# Fitting a nanobody to a sheet of charged and nonpolar residues

A β-sheet that displays carboxylates and arginines beside valines and aromatic rings poses a chemical problem. A binder can gain by covering the nonpolar groups, but any charge it strips of water needs a new partner. The target here, a polyketide cyclase / dehydrase and lipid transport protein from Actinomycetes (possibly one domain of it), presented such a surface. Every structure and outcome below was computed, and none was measured.

Target sequence: MPSVDVVDETFLAVPPEVVAAEFAAPASWARWWPDLSVAVDTDRGVQGIRWTVTGALVGSMEVWLEPVLDGTVLHYFLRADPSGPGGRPVPASPRRGAAEARRRQRAAKAVAFACKDRLEAGRAPGEPPPR

Starting nanobody (VHH): QVQLVESGGGLVQAGGSLRLSCAASGSIARLYVMGWYRQAPGKQRELVATILSSGSTHYADSVKGRFTISRDNAKNTVYLQMNSLKPEDTAVYYCRHKQFEMGSPSDYWGQGTQVTVSS

Residues are numbered sequentially along each chain, without an antibody numbering scheme. Each round changed the parent sequence, meaning the best design up to that point, and was compared with it.

## Round 1: L52->Y

The binder's L52->Y, in CDR2, ranked worse. The leucine had rested against target E9 and V73, whereas the tyrosine variant could not be placed reliably on the target. A large, rigid ring may have fitted this spot poorly. The parent stayed.

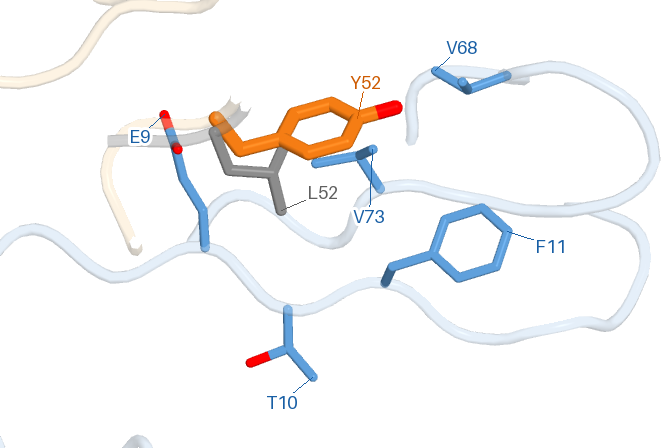
L52->Y, overlaid on the parent's pose near target E9, F11 and V73, with the old side chain gray, the new one orange and target residues blue. In every panel, a dashed line is a polar contact in that particular model; the text goes by what most predictions agree on, which may be fewer bonds.

## Round 2: R30->S/V33->I/M102->I

R30->S/V33->I/M102->I gave a poorer predicted binder. In CDR1, R30 had formed a salt bridge with target D5 and touched V7, while V33 had grazed E9, E66 and H75. In CDR3, M102 had lain across target S60, E62, F77 and R79. Serine could not supply the salt bridge, but the variant's pose was uncertain and no single change could be blamed.

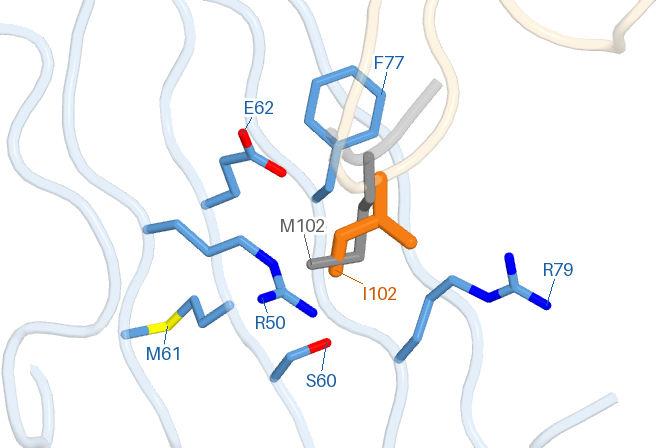
M102->I beside target S60, E62, F77 and R79.

## Round 3: S53->V/M102->R/P105->V

S53->V/M102->R/P105->V came out behind in the prediction. Binder S53, in CDR2, had made backbone and side-chain hydrogen bonds with target E9, and P105, in CDR3, had leaned on target W64. No dependable pose remained. Valine lacks serine's hydroxyl, and an arginine at 102 would have been near target R79, so either change might have contributed.

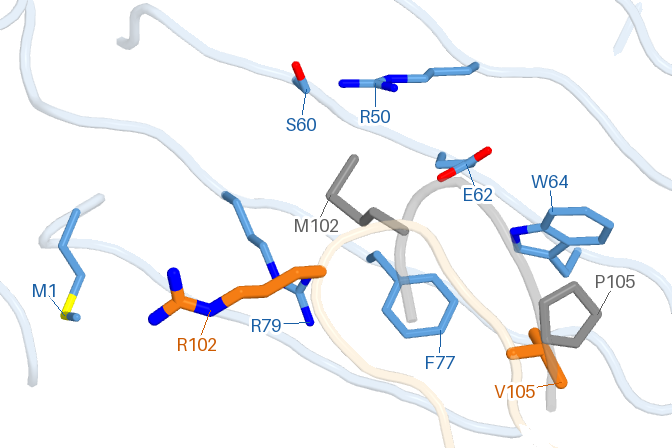
M102->R/P105->V, overlaid on the parent's pose near target E62, W64 and R79.

## Round 4: K98->L

With K98->L in CDR3, the nanobody was less likely to bind, by the model. The lysine had lain against target E66, and the leucine variant had no well-defined pose. Removing a positive charge beside a carboxylate was the probable cost. The starting design remained the parent.

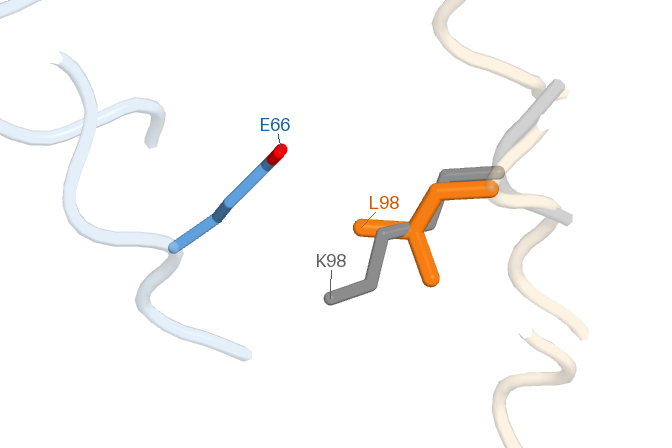
K98->L next to target E66.

## Round 5: E101->Y

E101->Y, also in CDR3, ranked better and became the parent sequence. The glutamate had formed a salt bridge with target R79, which the tyrosine only brushed. The bridge between binder R30 and target D5 disappeared too. These contacts did not explain the gain, although shedding a negative charge may have suited a site rich in carboxylates.

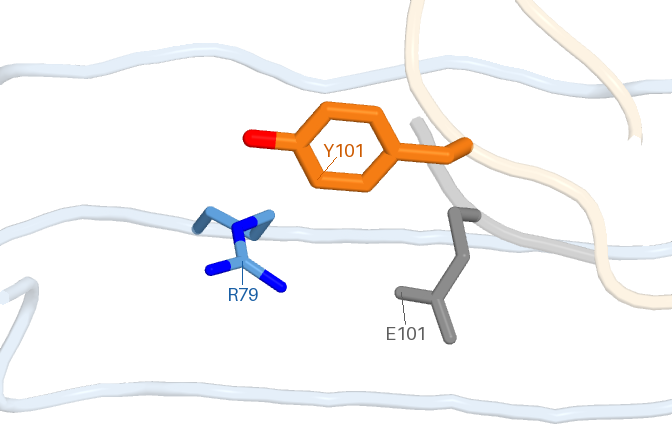
E101->Y next to target R79.

## Round 6: L52->E/S53->Q/F100->N

L52->E/S53->Q/F100->N was a far poorer predicted binder. In the new parent, L52 touched target E9 and T10, S53 still bonded to E9, and F100 in CDR3 nestled among target W64, E66, H75 and F77. The variant's placement was unreliable. It had both added an acid near E9 and removed a ring from an aromatic cluster, and the effects could not be separated.

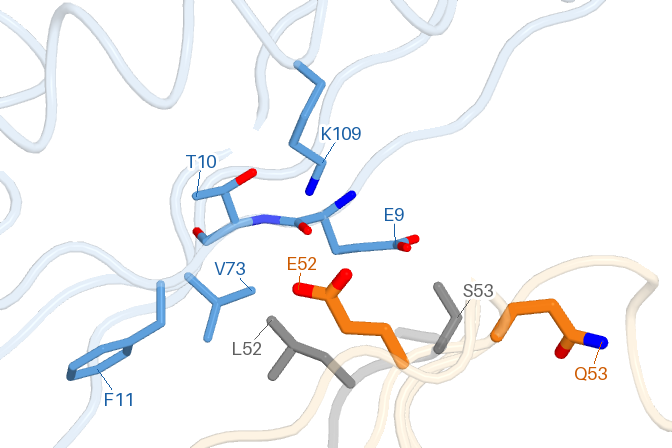
L52->E/S53->Q near target E9, T10, F11 and V73.

## Round 7: L52->A/S53->R

The CDR2 pair L52->A/S53->R ranked far worse. No convincing pose replaced the parent's contacts with target E9 and T10. Arginine might seem a natural partner for E9, but it is much longer than serine, and alanine gave up most of leucine's surface. Either could have spoiled a close fit.

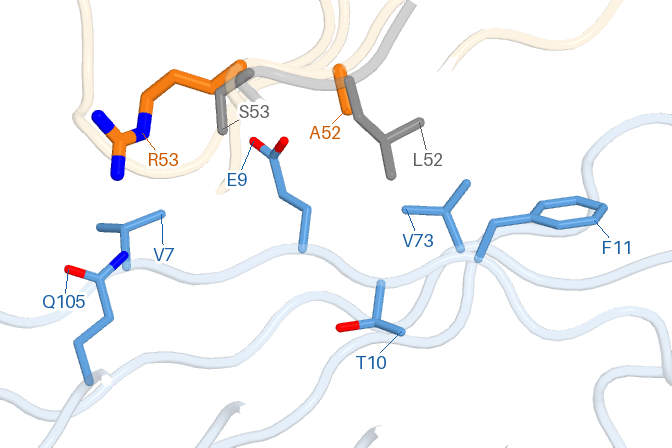
L52->A/S53->R, overlaid on the parent's pose near target E9, T10 and V73.

## Round 8: M102->I

On its own, M102->I came out behind in the prediction. In this parent the methionine only skimmed target S60 and E62, and the isoleucine made no consistent contact at all. The shorter, branched side chain perhaps could not reach the sheet from this loop conformation. Methionine was retained.

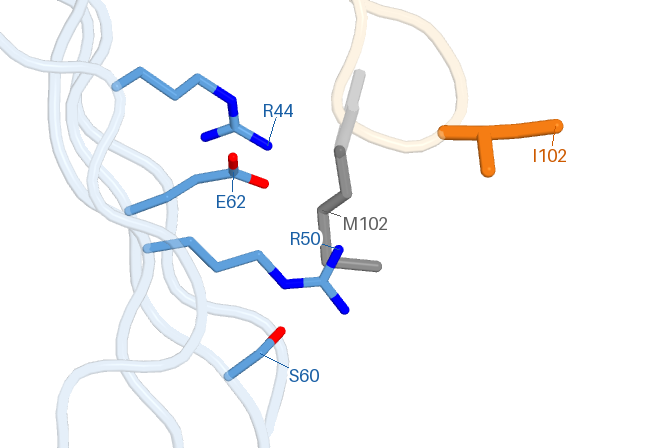
M102->I near target R44, R50, S60 and E62.

## Round 9: Y59->R

Y59->R, in CDR2, ranked about the same, and the parent was kept. Tyrosine and arginine alike made only glancing contact with target L69. A position at the rim probably leaves its side chain largely in water, where trading a ring for a charge would matter little.

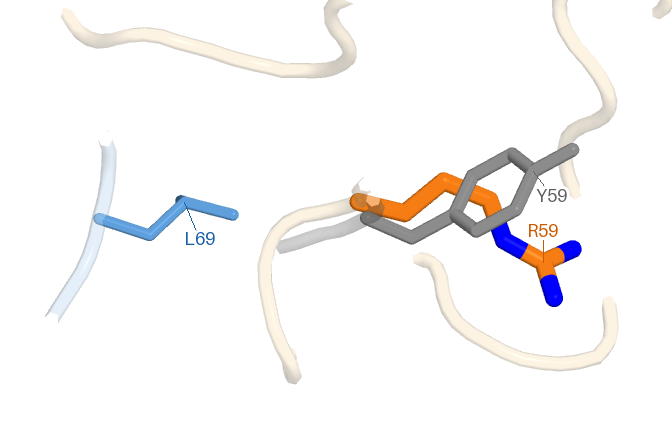
Y59->R near target L69.

## Round 10: V33->Y

V33->Y made the nanobody much less likely to bind, by the model. In the parent, this CDR1 valine sat against target E9 and H75, with a backbone hydrogen bond to E9. The tyrosine variant had no trustworthy pose. So close to the sheet, there was probably too little room for a ring.

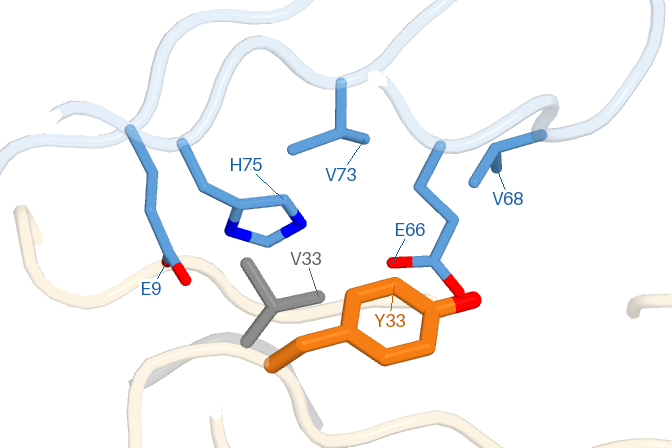
V33->Y among target E9, E66, V68, V73 and H75.

## Round 11: L52->N/F100->I

L52->N/F100->I fell far behind in the prediction. The model could not settle on a complex without the leucine at target E9 and T10 and the phenylalanine among W64, E66, H75 and F77. Isoleucine kept position 100 nonpolar but offered no flat aromatic face, while asparagine made position 52 polar. The responsibility could lie with either.

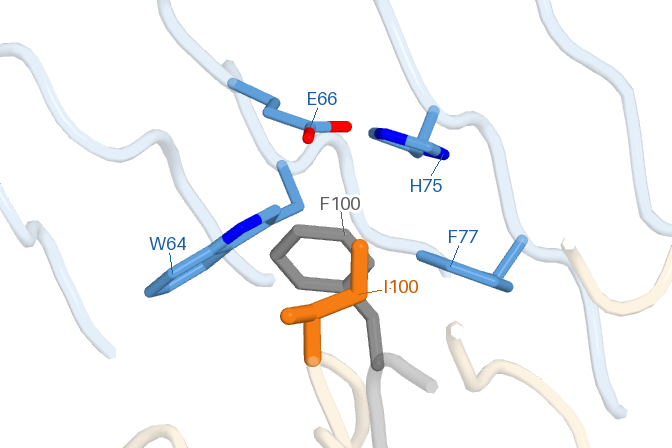
F100->I among target W64, E66, H75 and F77.

## Round 12: L52->K

The single change L52->K ranked far worse. Although the leucine had touched target E9, putting an opposite charge there left the pose undetermined. This suggested that position 52 served by nonpolar fit, for which a nearby amine was no substitute. The parent from round 5 stood.

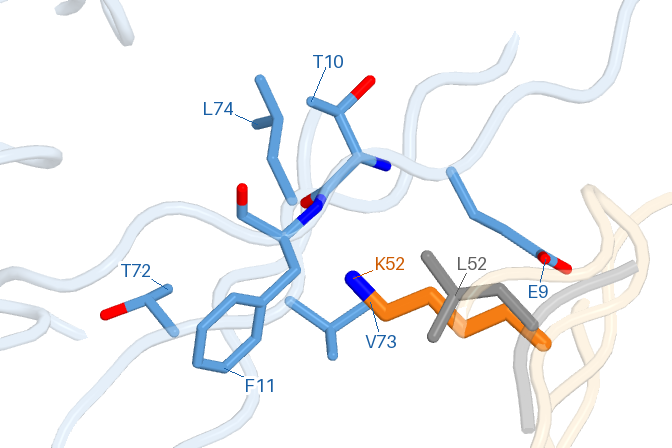
L52->K, overlaid on the parent's pose near target E9, T10, F11 and V73.

## Round 13: H58->F/M102->I/P105->N

H58->F/M102->I/P105->N was a far better predicted binder and became the parent sequence. In CDR2, H58 had touched target F11, and phenylalanine covered both F11 and V68, a plausible match of nonpolar surfaces. Where M102 had made only marginal contact, I102 lay across target S60, M61, E62, F77 and R79. N105 stayed against target W64, as the proline had.

CDR1 shifted as well. Binder R30 regained its salt bridge with target D5, and L31 met V7 and E9, while Y32 left V7 and V33 lost its hold on E9. No one change could be credited. Since M102->I alone had ranked worse in round 8, its value probably depended on the accompanying changes.

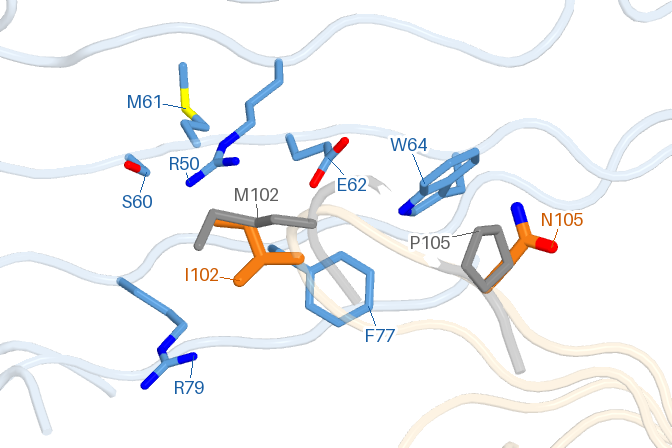
M102->I/P105->N beside target S60, M61, E62, W64, F77 and R79.

## Round 14: L52->E/F100->M

With L52->E/F100->M, the design was far less likely to bind, by the model. In the parent, L52 lay against target E9 and V73, and F100 still occupied the aromatic cluster around target W64. The variant could not be positioned with confidence. Repulsion from E9 and loss of the ring were both reasonable explanations.

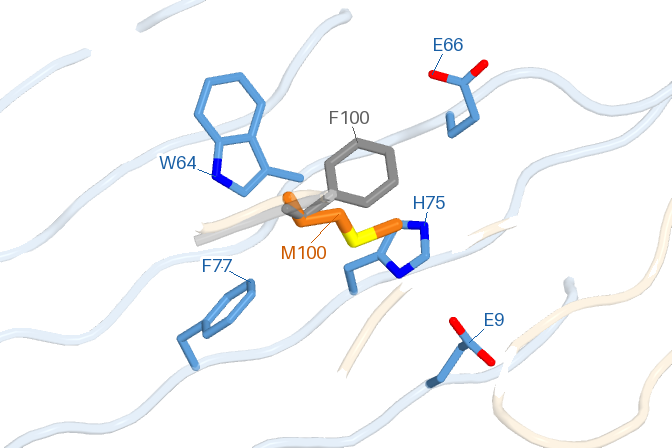
F100->M, overlaid on the parent's pose near target W64, E66, H75 and F77.

## Round 15: L52->V

L52->V came out far behind in the prediction and was not kept. Valine is nonpolar and only one carbon smaller than leucine, yet no reliable pose survived. It may have been too short to fill the space by target E9 and V73, implying that size mattered here alongside polarity.

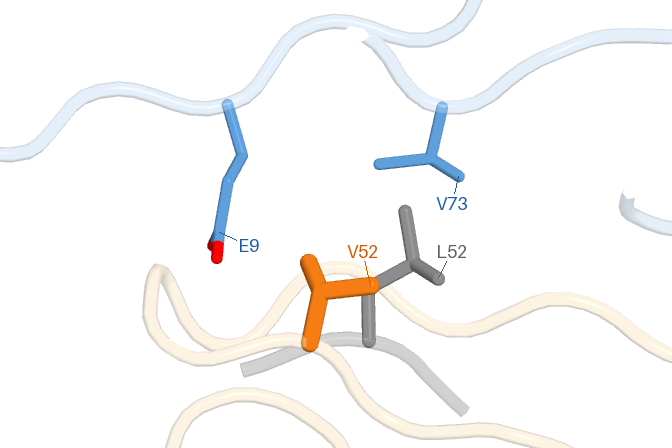
L52->V beside target E9 and V73.

## Round 16: L52->I/F58->L

L52->I/F58->L ranked better and was carried forward. I52 kept the contacts with target E9 and V73, L58 kept those with F11 and V68, and binder T50 gained contact with V68. Isoleucine has leucine's volume with different branching, which may have refined the fit of CDR2. This round alone could not divide the credit.

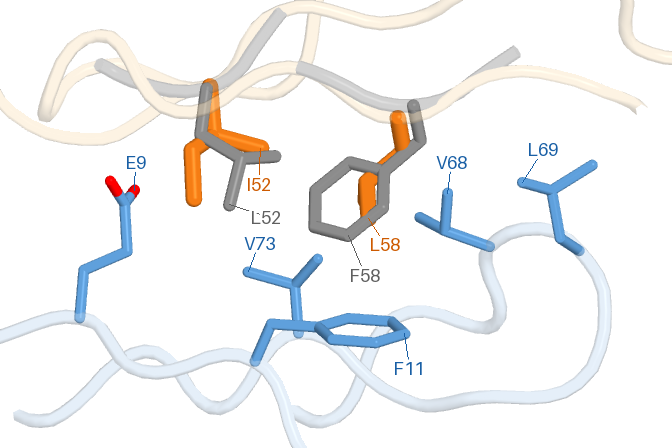
L52->I/F58->L among target E9, F11, V68, L69 and V73.

## Round 17: L58->F

The reversal L58->F gave a better predicted binder and was kept. Both side chains touched target F11 and V68, but the broader ring presumably covered them more fully. The result differed from the round 13 design only by L52->I, which identified isoleucine as the helpful change in round 16.

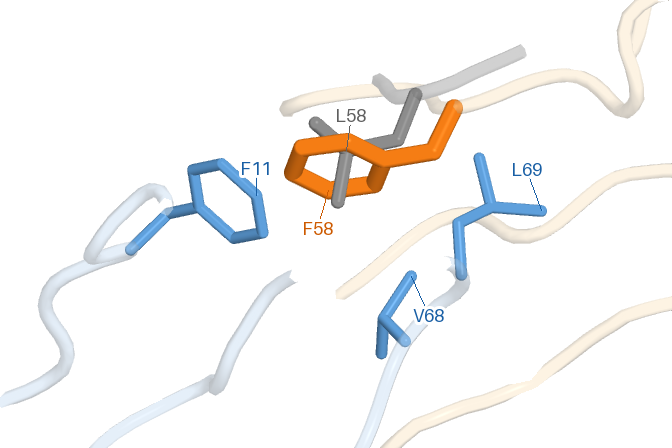
L58->F beside target F11, V68 and L69.

## The resulting design

The round 17 design was the best overall. It carried L52->I/H58->F/E101->Y/M102->I/P105->N, ranked far better than the start, and had a confidently predicted interface.

Final sequence: QVQLVESGGGLVQAGGSLRLSCAASGSIARLYVMGWYRQAPGKQRELVATIISSGSTFYADSVKGRFTISRDNAKNTVYLQMNSLKPEDTAVYYCRHKQFYIGSNSDYWGQGTQVTVSS

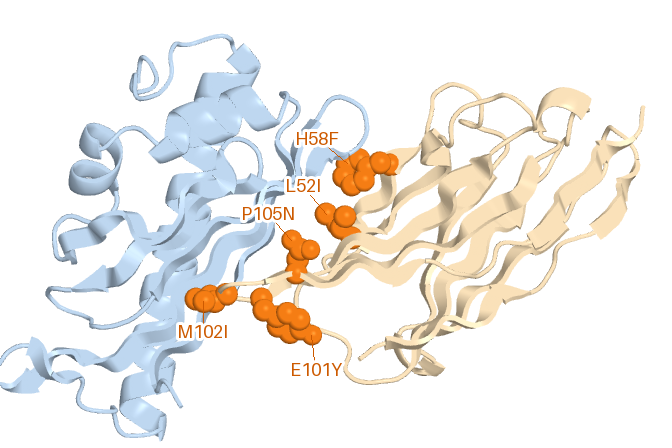
The whole final complex, with the target pale blue, the binder pale orange and side chains that differ from the start as orange spheres.

## What this target wants from a binder

The predictions favored nonpolar side chains of well-matched size. In CDR2, that meant isoleucine at binder position 52, against target E9 and V73, and phenylalanine at 58, over F11 and V68. In CDR3, F100 sat among target W64, H75 and F77; every variant replacing it ranked far worse, though it was never changed alone. I102 covered the neighboring patch, but was favored only together with F58 and N105.

Polar partners for the target's acids completed the modelled interface. Binder R30 paired with D5, S53 and S54 hydrogen-bonded to E9, R96 and K98 formed salt bridges with E66, and the G103 backbone bonded to E62 as well as R44. Tyrosine was preferred to glutamate at 101, which in the final model made a backbone hydrogen bond to target W64. Position 59 tolerated arginine without benefit.

The predictions argued against a charged, aromatic or undersized residue at binder position 52, a bulky ring at 33, and trading the positive charge at 98 for leucine.